Substitutions in a nanobody against TrbM

The target is the conjugal transfer protein TrbM from Enterobacterales, possibly a single domain of it: MNNKFLTALLMSILAFSSTYAVADDSDPSVINQSVDANDPCTVFLCMAGKVRGETPSECSGPNKTFFKIVKKKKGKFKPSQTFDARKAFLGNCPSADPKEVSKILSKFGKVR

The starting binder is a nanobody of 112 residues: EVQLVESGGGLVQAGGSLRLSCVASGITLKDRIIAWYRQPPGNERDWVATIFVDITQYADSVKGRFTVSRDNAKNTLYLQMNSLEPEDTATYYCWDRKGEIWGQGTLVTVSS

Structure prediction before any mutation:
């Protein structure tokens, strides 16, 4: 099939088009493994790599998204609440293996 | 420059198996987020599976039937497809997330 089709589909999918596959479903990244740094499945994958010491440049954004999830009370960092928020965020990725989520949270769930 | 070349597609009866290959040049697959996608005839491209390091993710429709793996010595990604169904008929592509590069695809046809 032609290159025009492939390019157009990738850009539309990345933009989460509403008429055929965009954002009205339960997972706006379902169309393709999203380059969106805020996508829970992308964040899961990148953080699972970080557990293994692998932080490629395309994971810089997704890793920042994970660590930006922080809970504070009166300006004080709350590790347990941060852990729970990060767990909830990763839980928004249905394909995330629970064993891998546990490894991420064990190492990075309470770290600022 | 990154090149991805898929092979191993063909005609197979329902219930059968195929193993697809994606040979990479210009990159080392060990460090990359690489995915399999498929495009059924007349439909949009669907995510199938992703591998990064030893982390794998699968679409619900293929979970338990498809296995992604990598041979680092051959710089080759594999998709083992078992218990094939007519709905698995598609052109299968590998995709390099960092380079946003697609292979040319390999056609899989599953007959009843």
């Amino acid at each position: 099939m032609n290159n025009k089709f492939l390019t157009a589909l990738l850009m539309s999918i990345l933009a989460f088009s509403s008429t055929y596959a965009v954002a009205d479903d339960s997972d706006p990244s379902v169309i393709n493994q999203s380059v969106d740094a805020n996508d829970p499945c992308t964040v899961f994958l990148c953080m699972a790599g970080k557990v293994r010491g692998e932080t490629p440049s395309e994971c810089s954004g997704p890793n920042k998204t994970f660590f930006k999830i922080v809970k504070k009370k009166k300006g004080k960092f709350k590790p347990s609440q941060t852990f729970d928020a990060r767990k909830a965020f990763l839980g928004n990725c249905p394909s995330a293996d629970p064993k891998e989520v546990s490894k991420i949270l064990s190492k990075f769930g309470k770290v600022r | 420059e990154v090149q991805l070349v898929e092979s191993g597609g063909g005609l197979v009866q329902a219930g059968g198996s195929l193993r697809l290959s994606c040979v990479a040049s210009g990159i080392t697959l060990k460090d990359r987020i690489i995915a399999w996608y498929r495009q059924p005839p007349g439909n949009e491209r669907d995510w199938v599976a992703t591998i990064f390091v030893d982390i794998t993710q699968y679409a619900d429709s293929v979970k338990g039937r498809f296995t992604v793996s990598r041979d680092n010595a051959k710089n080759t990604l594999y998709l083992q497809m078992n218990s094939l169904e007519p709905e698995d008929t598609a052109t299968y592509y590998c995709w390099d997330r960092k380079g946003e590069i697609w292979g040319q695809g390999t056609l899989v046809t599953v007959s009843s």

The site on TrbM spans helices and loops. It offers nonpolar surface at Val35, Phe44, Leu45, Ala48 and Pro56, a positive charge at Arg52, and negative charges at Glu54 and Glu58. The starting nanobody meets it with residues from all three CDR loops. Numbering runs sequentially along each chain and follows no antibody scheme.

All structures and binding effects here are computed, and none is measured. Each mutant is built from the baseline, the best design so far, and compared with it.

1. What does I55L + R97Y + K98R do? The binder's Ile55 rests on target Phe44, Leu45, Ala48 and Arg52. Its Arg97 hydrogen-bonds to the backbone of target Ser34 and touches Val35 and Glu58, while its Lys98 also lies against that glutamate. Predicted binding is about the same, and the baseline stays. In a shifted pose, Leu55 trades target Phe44 for target Glu100, Tyr97 keeps only target Val35, and Arg98 bonds to target Ser57 and Glu58. Gains and losses may cancel.

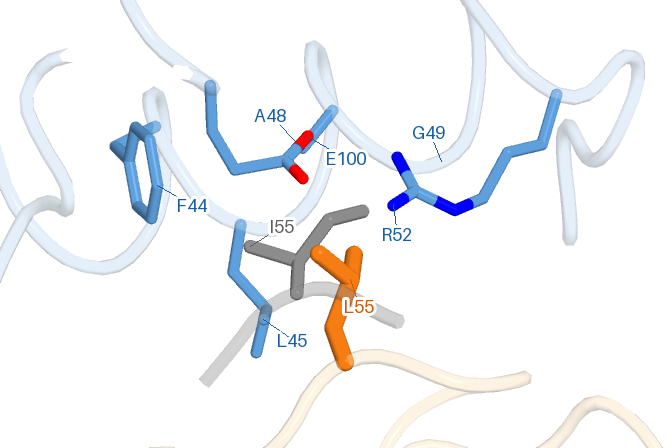
I55L near target Phe44, Leu45, Ala48 and Arg52, with the old side chain gray, the new one orange and target residues blue. The close-ups each come from a single predicted structure, whose polar contacts are dashed; the text counts only contacts that most of the models share.

2. How does E100D fare? The binder's Glu100 only grazes target Val35. The modelled interaction is essentially unchanged, so the baseline stands. Asp100 finds no lasting contact, though the binder's Phe52 gains target Cys59 and its Lys98 bonds to target Ser57. Shortening a peripheral acid probably matters little.

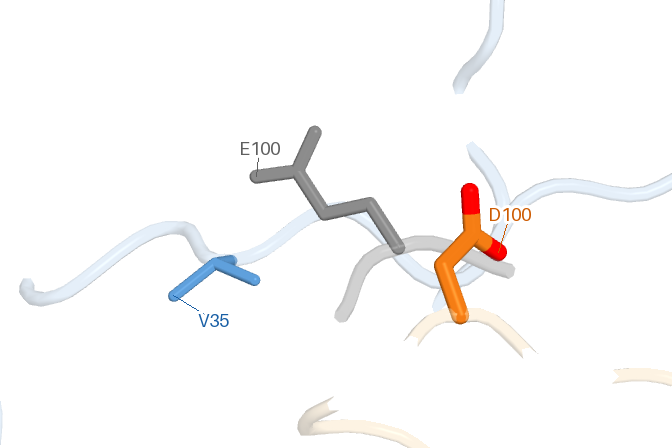
E100D beside target Val35.

3. What follows from I33V + F52R + I55V? All three original binder residues touch target Leu45, with Phe52 also covering target Gly49, Glu54 and Pro56. The mutant comes out far behind in the prediction and is dropped. It has no reliable pose from which to read contacts. Trimming two hydrophobic side chains and replacing a ring with a charge plausibly spoils the cover over target Leu45, but the effects cannot be separated.

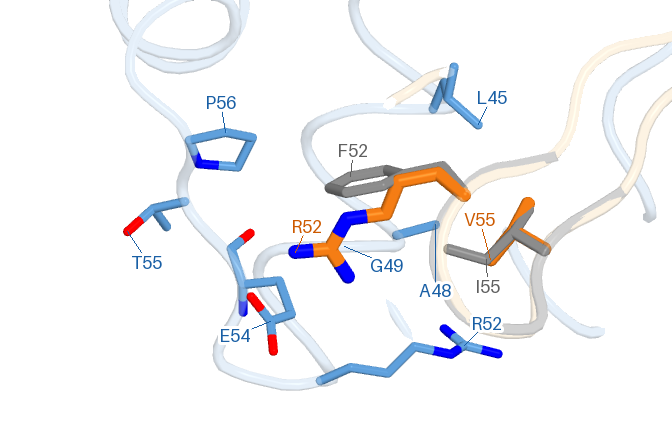
F52R and I55V laid onto the baseline's pose, near target Leu45, Gly49, Arg52 and Pro56.

4. What does the hydroxyl added by F52Y do? The binder's Phe52 lies across target Leu45, Gly49, Glu54 and Pro56. The mutant is predicted to bind more weakly and is not kept. The pose shifts and Tyr52 loses target Glu54, although the binder's Arg97 and Lys98 gain polar contacts. A hydroxyl may be hard to accommodate on this largely nonpolar patch.

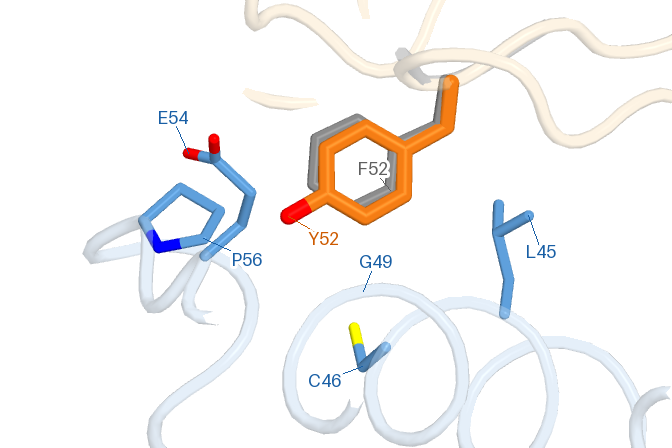
F52Y among target Leu45, Gly49, Glu54 and Pro56, with the old binder laid onto the new pose.

5. What about T50L + V53H + D54W? The binder's Thr50 brushes target Leu45, its Val53 touches target Arg52 and Glu54, and its Asp54 forms a salt bridge with that arginine. Predicted binding is much weaker, and the baseline holds. No dependable pose emerges. Tryptophan cannot supply the salt bridge, which is one possible cause, but all three substitutions add bulk and any could contribute.

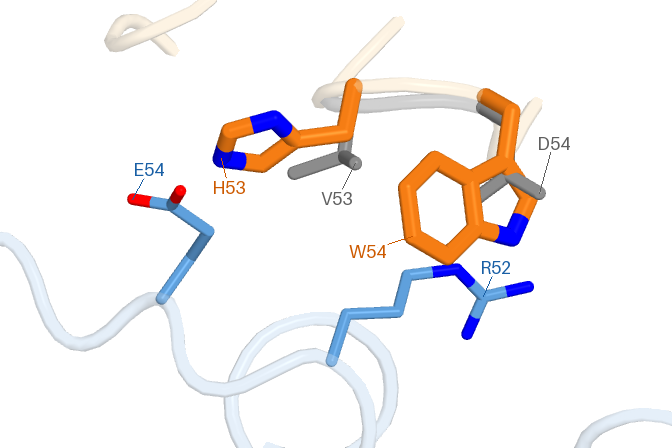
D54W and V53H laid onto the baseline's pose, beside target Arg52 and Glu54.

6. Where does V53L + G99L + E100D lead? The binder's Val53 sits against target Arg52 and Glu54, its Gly99 has no regular partner, and its Glu100 skims target Val35. This mutant comes out ahead in the prediction and becomes the baseline. Leu53 keeps the same neighbours, Leu99 and Asp100 make no persistent contact, and the binder's Phe52 loses target Glu54. The contacts do not explain the gain. E100D was neutral alone, which suggests that one or both leucines contribute.

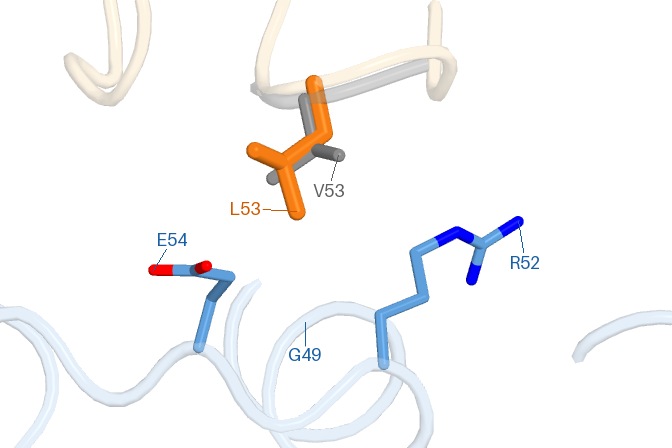
V53L near target Gly49, Arg52 and Glu54.

7. How does I34T + L53Y compare? The binder's Ile34 makes no stable contact, while its Leu53 touches target Arg52 and Glu54. The modelled interaction gets stronger, and both substitutions are carried forward. Thr34 also stays off the target, but Tyr53 leaves target Arg52 to lie on Glu54 and Pro56. The binder's Asp31 escapes the like charge of target Glu54, and its Ile33 gains a backbone hydrogen bond to target Glu58. Rings pack well against proline, so the tyrosine may help, though an indirect effect of Thr34 remains possible.

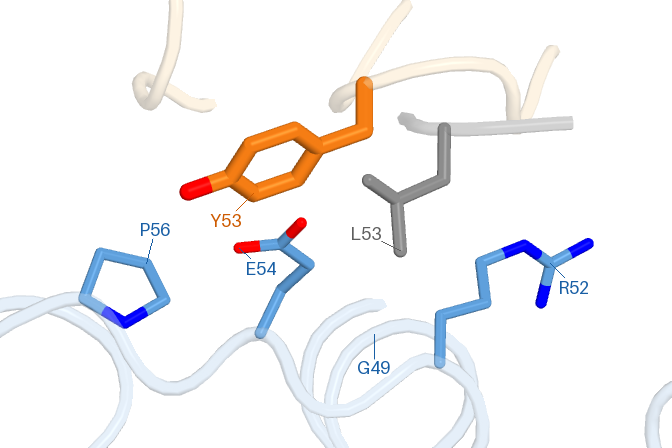
L53Y near target Arg52, Glu54 and Pro56.

8. What happens with F52V + D54E + I55L? The binder's Phe52 now covers target Leu45, Pro56 and Cys59. Its Asp54 pairs with target Arg52, and its Ile55 touches target Leu45, Ala48 and Arg52. The mutant is predicted to bind far more weakly and is discarded. Its placement is too uncertain to show contacts. I55L appeared in a neutral mutant earlier, so the lost ring or the lengthened acid seems the likelier cause.

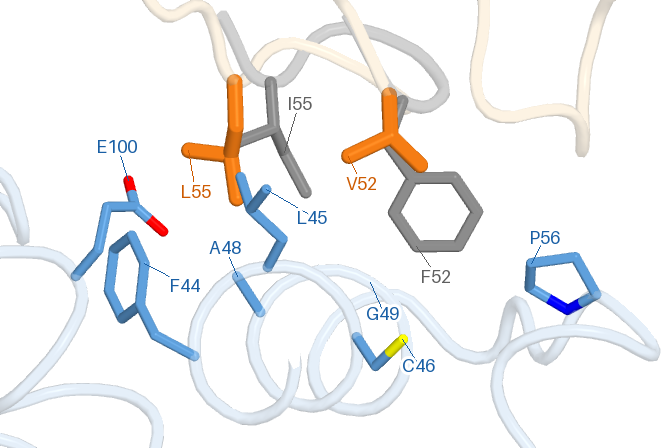
I55L and F52V near target Phe44, Leu45, Ala48 and Pro56.

9. What is the effect of Q57L? The binder's Gln57 hydrogen-bonds to target Asn32, Gln33 and Ser95 and leans on Phe44 and Leu45. Predicted binding is stronger, making this the new baseline. Leu57 gives up those hydrogen bonds and nestles against target Cys41, Phe44, Leu45 and Ser95, while the binder's Ile55 regains target Phe44. Covering this nonpolar surface is probably worth more than polar bonds that water can also supply.

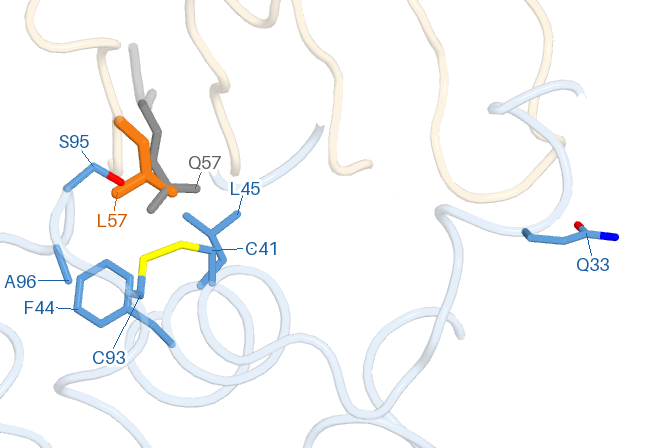
Q57L among target Cys41, Phe44, Leu45 and Ser95.

10. How does L57V + D100S perform? The binder's Leu57 contacts target Cys41, Phe44, Leu45 and Ser95, and its Asp100 now rests on target Val35. The mutant comes out behind in the prediction, leaving the baseline in place. Both new side chains make only glancing contact, and in the shifted pose the binder's Ile33 loses target Leu45 and its Ile55 loses target Phe44. Valine may be too short for the patch, although Ser100 could share the cost.

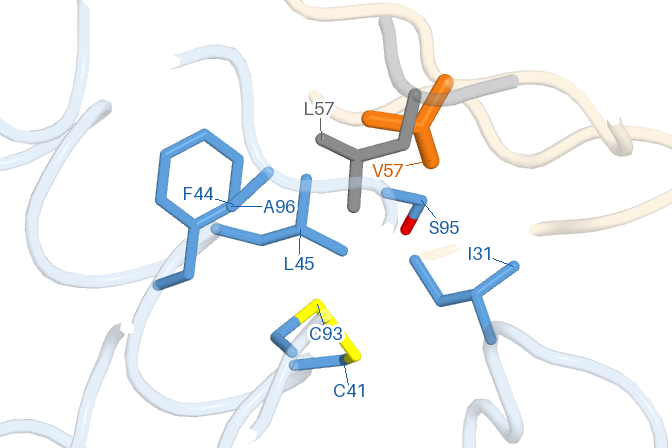
L57V near target Cys41, Phe44, Leu45 and Ser95.

11. What comes of R97E + D100E? The binder's Arg97 now forms a salt bridge with target Glu58, hydrogen-bonds to the backbone of target Val35 and lies along target Thr42. Its Asp100 touches that valine. The modelled interaction gets much weaker, and neither substitution is kept. Glu97 brings a negative charge close to target Glu58, the binder's Glu100 has no firm contact, and the pose shifts. Exchanging attraction for repulsion is the likely main cause.

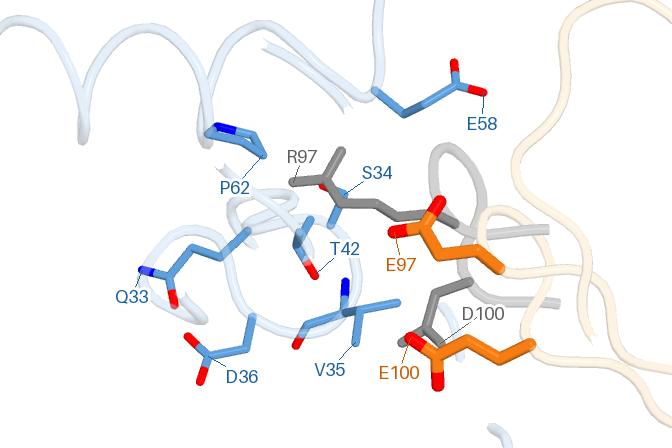
R97E and D100E near target Val35, Thr42 and Glu58.

12. What does R97A do on its own? The binder's Arg97 spans target Val35, Thr42 and Glu58, with a backbone hydrogen bond to the valine and a salt bridge to the glutamate. Predicted binding is far weaker, so the arginine stays. Ala97 scarcely reaches target Ser34 and Val35, the pose shifts, and the binder's Ile33 loses its backbone bond to target Glu58. With no repulsion introduced, the result suggests that the arginine's own reach and bonds matter.

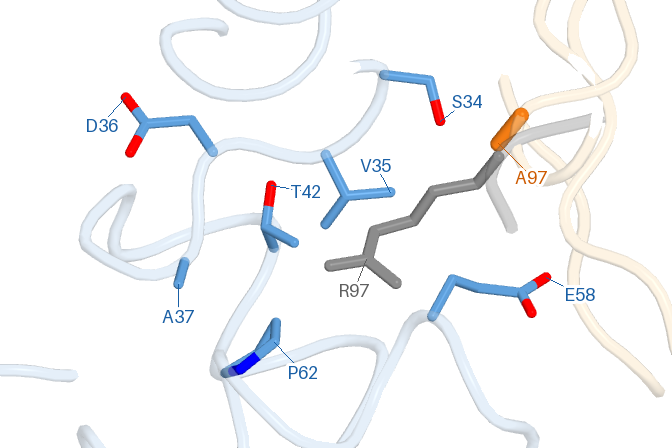
R97A near target Ser34, Val35, Thr42 and Glu58.

13. How does D31S turn out? The binder's Asp31 lies against target Pro56. The mutant comes out about level in the prediction, and the baseline is retained. Ser31 only brushes target Pro56 and Glu58, while a backbone hydrogen bond to that glutamate passes from the binder's Lys98 to its Arg97. The aspartate's contact appears to contribute little.

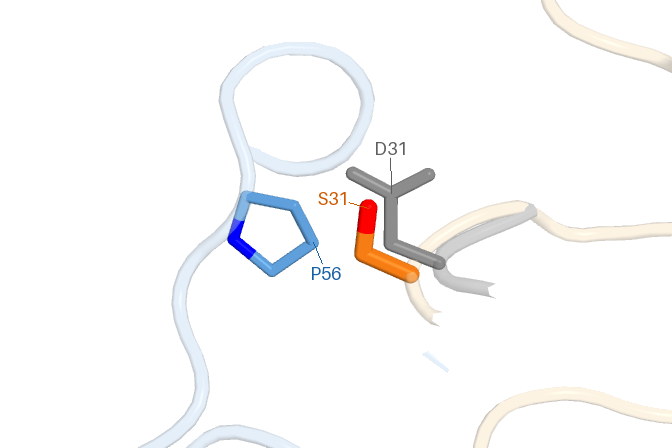
D31S beside target Pro56.

14. What does Y53G change? The binder's Tyr53 rests on target Glu54 and Pro56. The mutant is predicted to bind more weakly and is set aside. Gly53 makes no lasting contact, the binder's Asp31 again sits near the like charge of target Glu54, and its Ile33 loses target Leu45. The ring probably provides packing and helps position the neighbouring CDR1 loop.

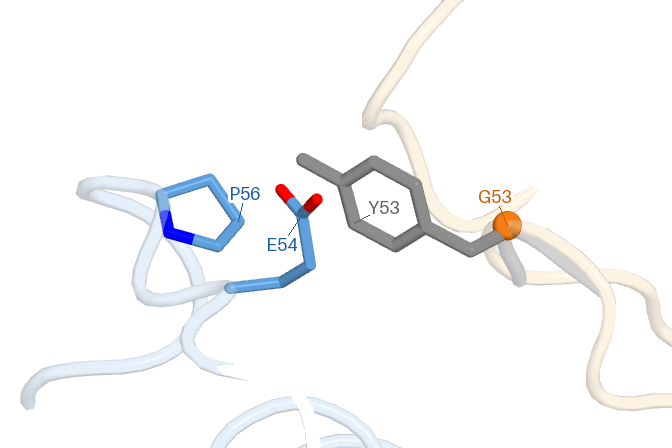
Y53G beside target Glu54 and Pro56.

15. What about L57E + R97H + D100N? The binder's Leu57 covers target Cys41, Phe44 and Leu45, its Arg97 bonds to target Val35 and Glu58, and its Asp100 touches that valine. The mutant falls far behind in the prediction, and the baseline remains. It adopts a different pose, with Glu57 paired to target Arg52 but close to target Glu100. His97 touches target Cys41, and Asn100 has no regular partner. Losing hydrophobic packing and the arginine's bonds together likely undoes the original arrangement.

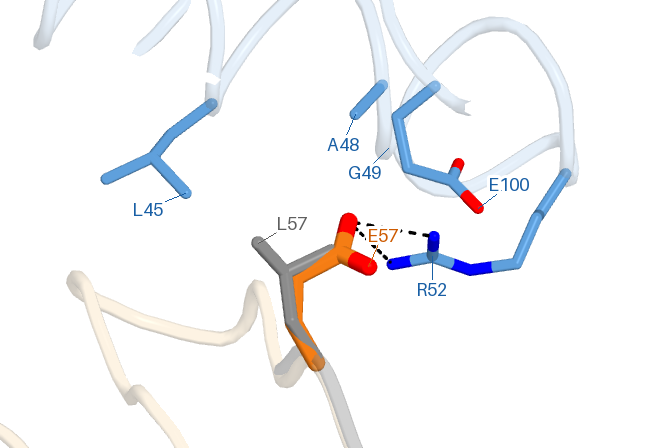
L57E near target Leu45, Arg52 and Glu100, with the old binder laid onto the new pose.

16. What does a ring do in I55F? The binder's Ile55 packs against target Phe44, Leu45, Ala48 and Arg52. Predicted binding hardly changes, so isoleucine is kept. As the pose shifts, Phe55 leaves target Phe44 and Leu45, keeps Ala48 and Arg52, and reaches Gly49 and Glu100. The larger side chain seems to trade one set of contacts for another of similar value.

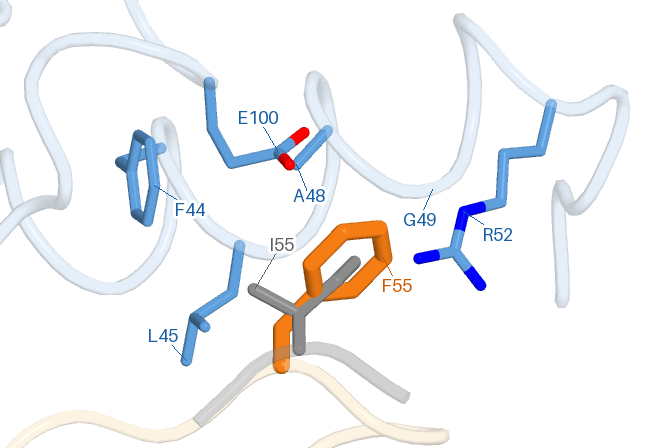
I55F among target Phe44, Leu45, Ala48, Gly49, Arg52 and Glu100.

17. How does D31L + R97H + D100N fare? The binder's Asp31 touches target Pro56, its Arg97 links target Val35 and Glu58, and its Asp100 rests on that valine. The modelled interaction gets far weaker, and the mutant is not adopted. In a different pose, Leu31 grazes target Ser34, His97 meets target Asp39 and Cys41, and Asn100 holds no contact. Histidine is shorter than arginine and mostly uncharged, so it is a likely cause, though it is never tested alone.

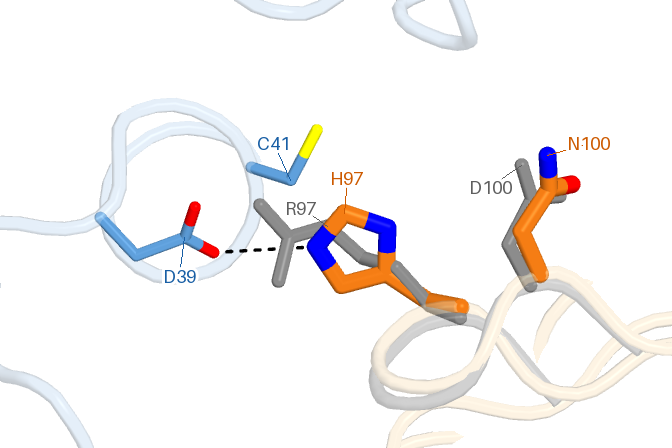
R97H and D100N near target Asp39 and Cys41, with the old binder laid onto the new pose.

18. What does R97Y do by itself? The binder's Arg97 packs along target Val35, Thr42 and Glu58 and makes polar bonds to the valine and glutamate. Predicted binding is weaker, and the baseline is unchanged. Tyr97 touches all three residues but makes neither bond, and in the shifted pose the binder's Ile33 loses target Leu45 and Glu58. Packing may explain why tyrosine costs less than alanine. The earlier neutral mutant containing R97Y carried two other substitutions and came from a baseline whose Arg97 had no salt bridge.

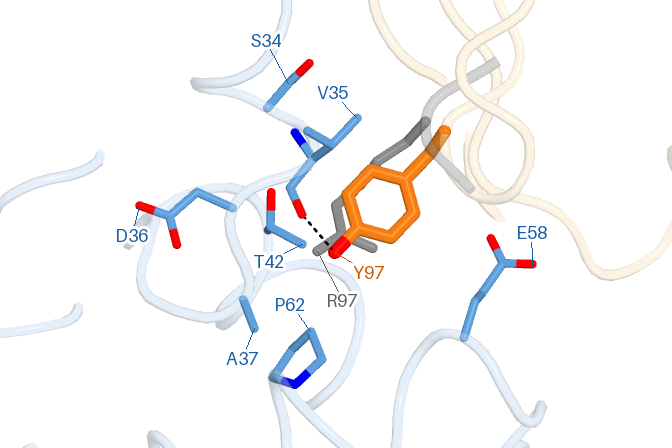
R97Y near target Val35, Thr42 and Glu58.

The best design overall is mutant 9, which carries I34T + V53Y + Q57L + G99L + E100D relative to the start. It is predicted to bind far more tightly than the starting nanobody, and its interface is modelled with confidence.

Its sequence is: EVQLVESGGGLVQAGGSLRLSCVASGITLKDRITAWYRQPPGNERDWVATIFYDITLYADSVKGRFTVSRDNAKNTLYLQMNSLEPEDTATYYCWDRKLDIWGQGTLVTVSS

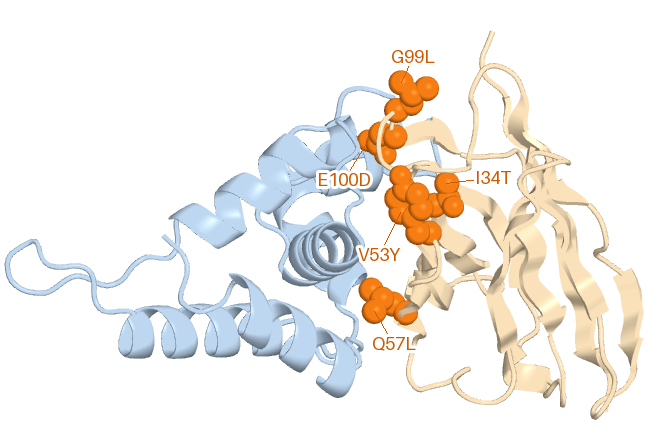
The whole final complex, with the target pale blue, the binder pale orange and side chains that differ from the start as orange spheres.

What does TrbM want from a binder? The predictions favor hydrophobic cover over target Phe44, Leu45 and Pro56, flanked by matched charges. On the binder, that means leucine at 57, phenylalanine at 52 and a sizeable side chain such as tyrosine at 53. Isoleucines at 33 and 55 complete the cover, with phenylalanine also tolerated at 55. Position 97 favors arginine, which reaches both target Glu58 and the backbone of target Val35. The binder's Asp54 pairs with target Arg52 and its Lys98 bonds to target Ser57 and Glu58, though neither is tested alone. Binder positions 31 and 100 accept at least modest changes, and the separate roles of Thr34 and Leu99 remain unknown.

The predictions argue against a hydroxyl on the ring at 52, removing the side chain at 53, and giving up the arginine at 97. On the less direct evidence of combined substitutions, they also disfavor short or charged residues over the hydrophobic patch and an acid facing target Glu58.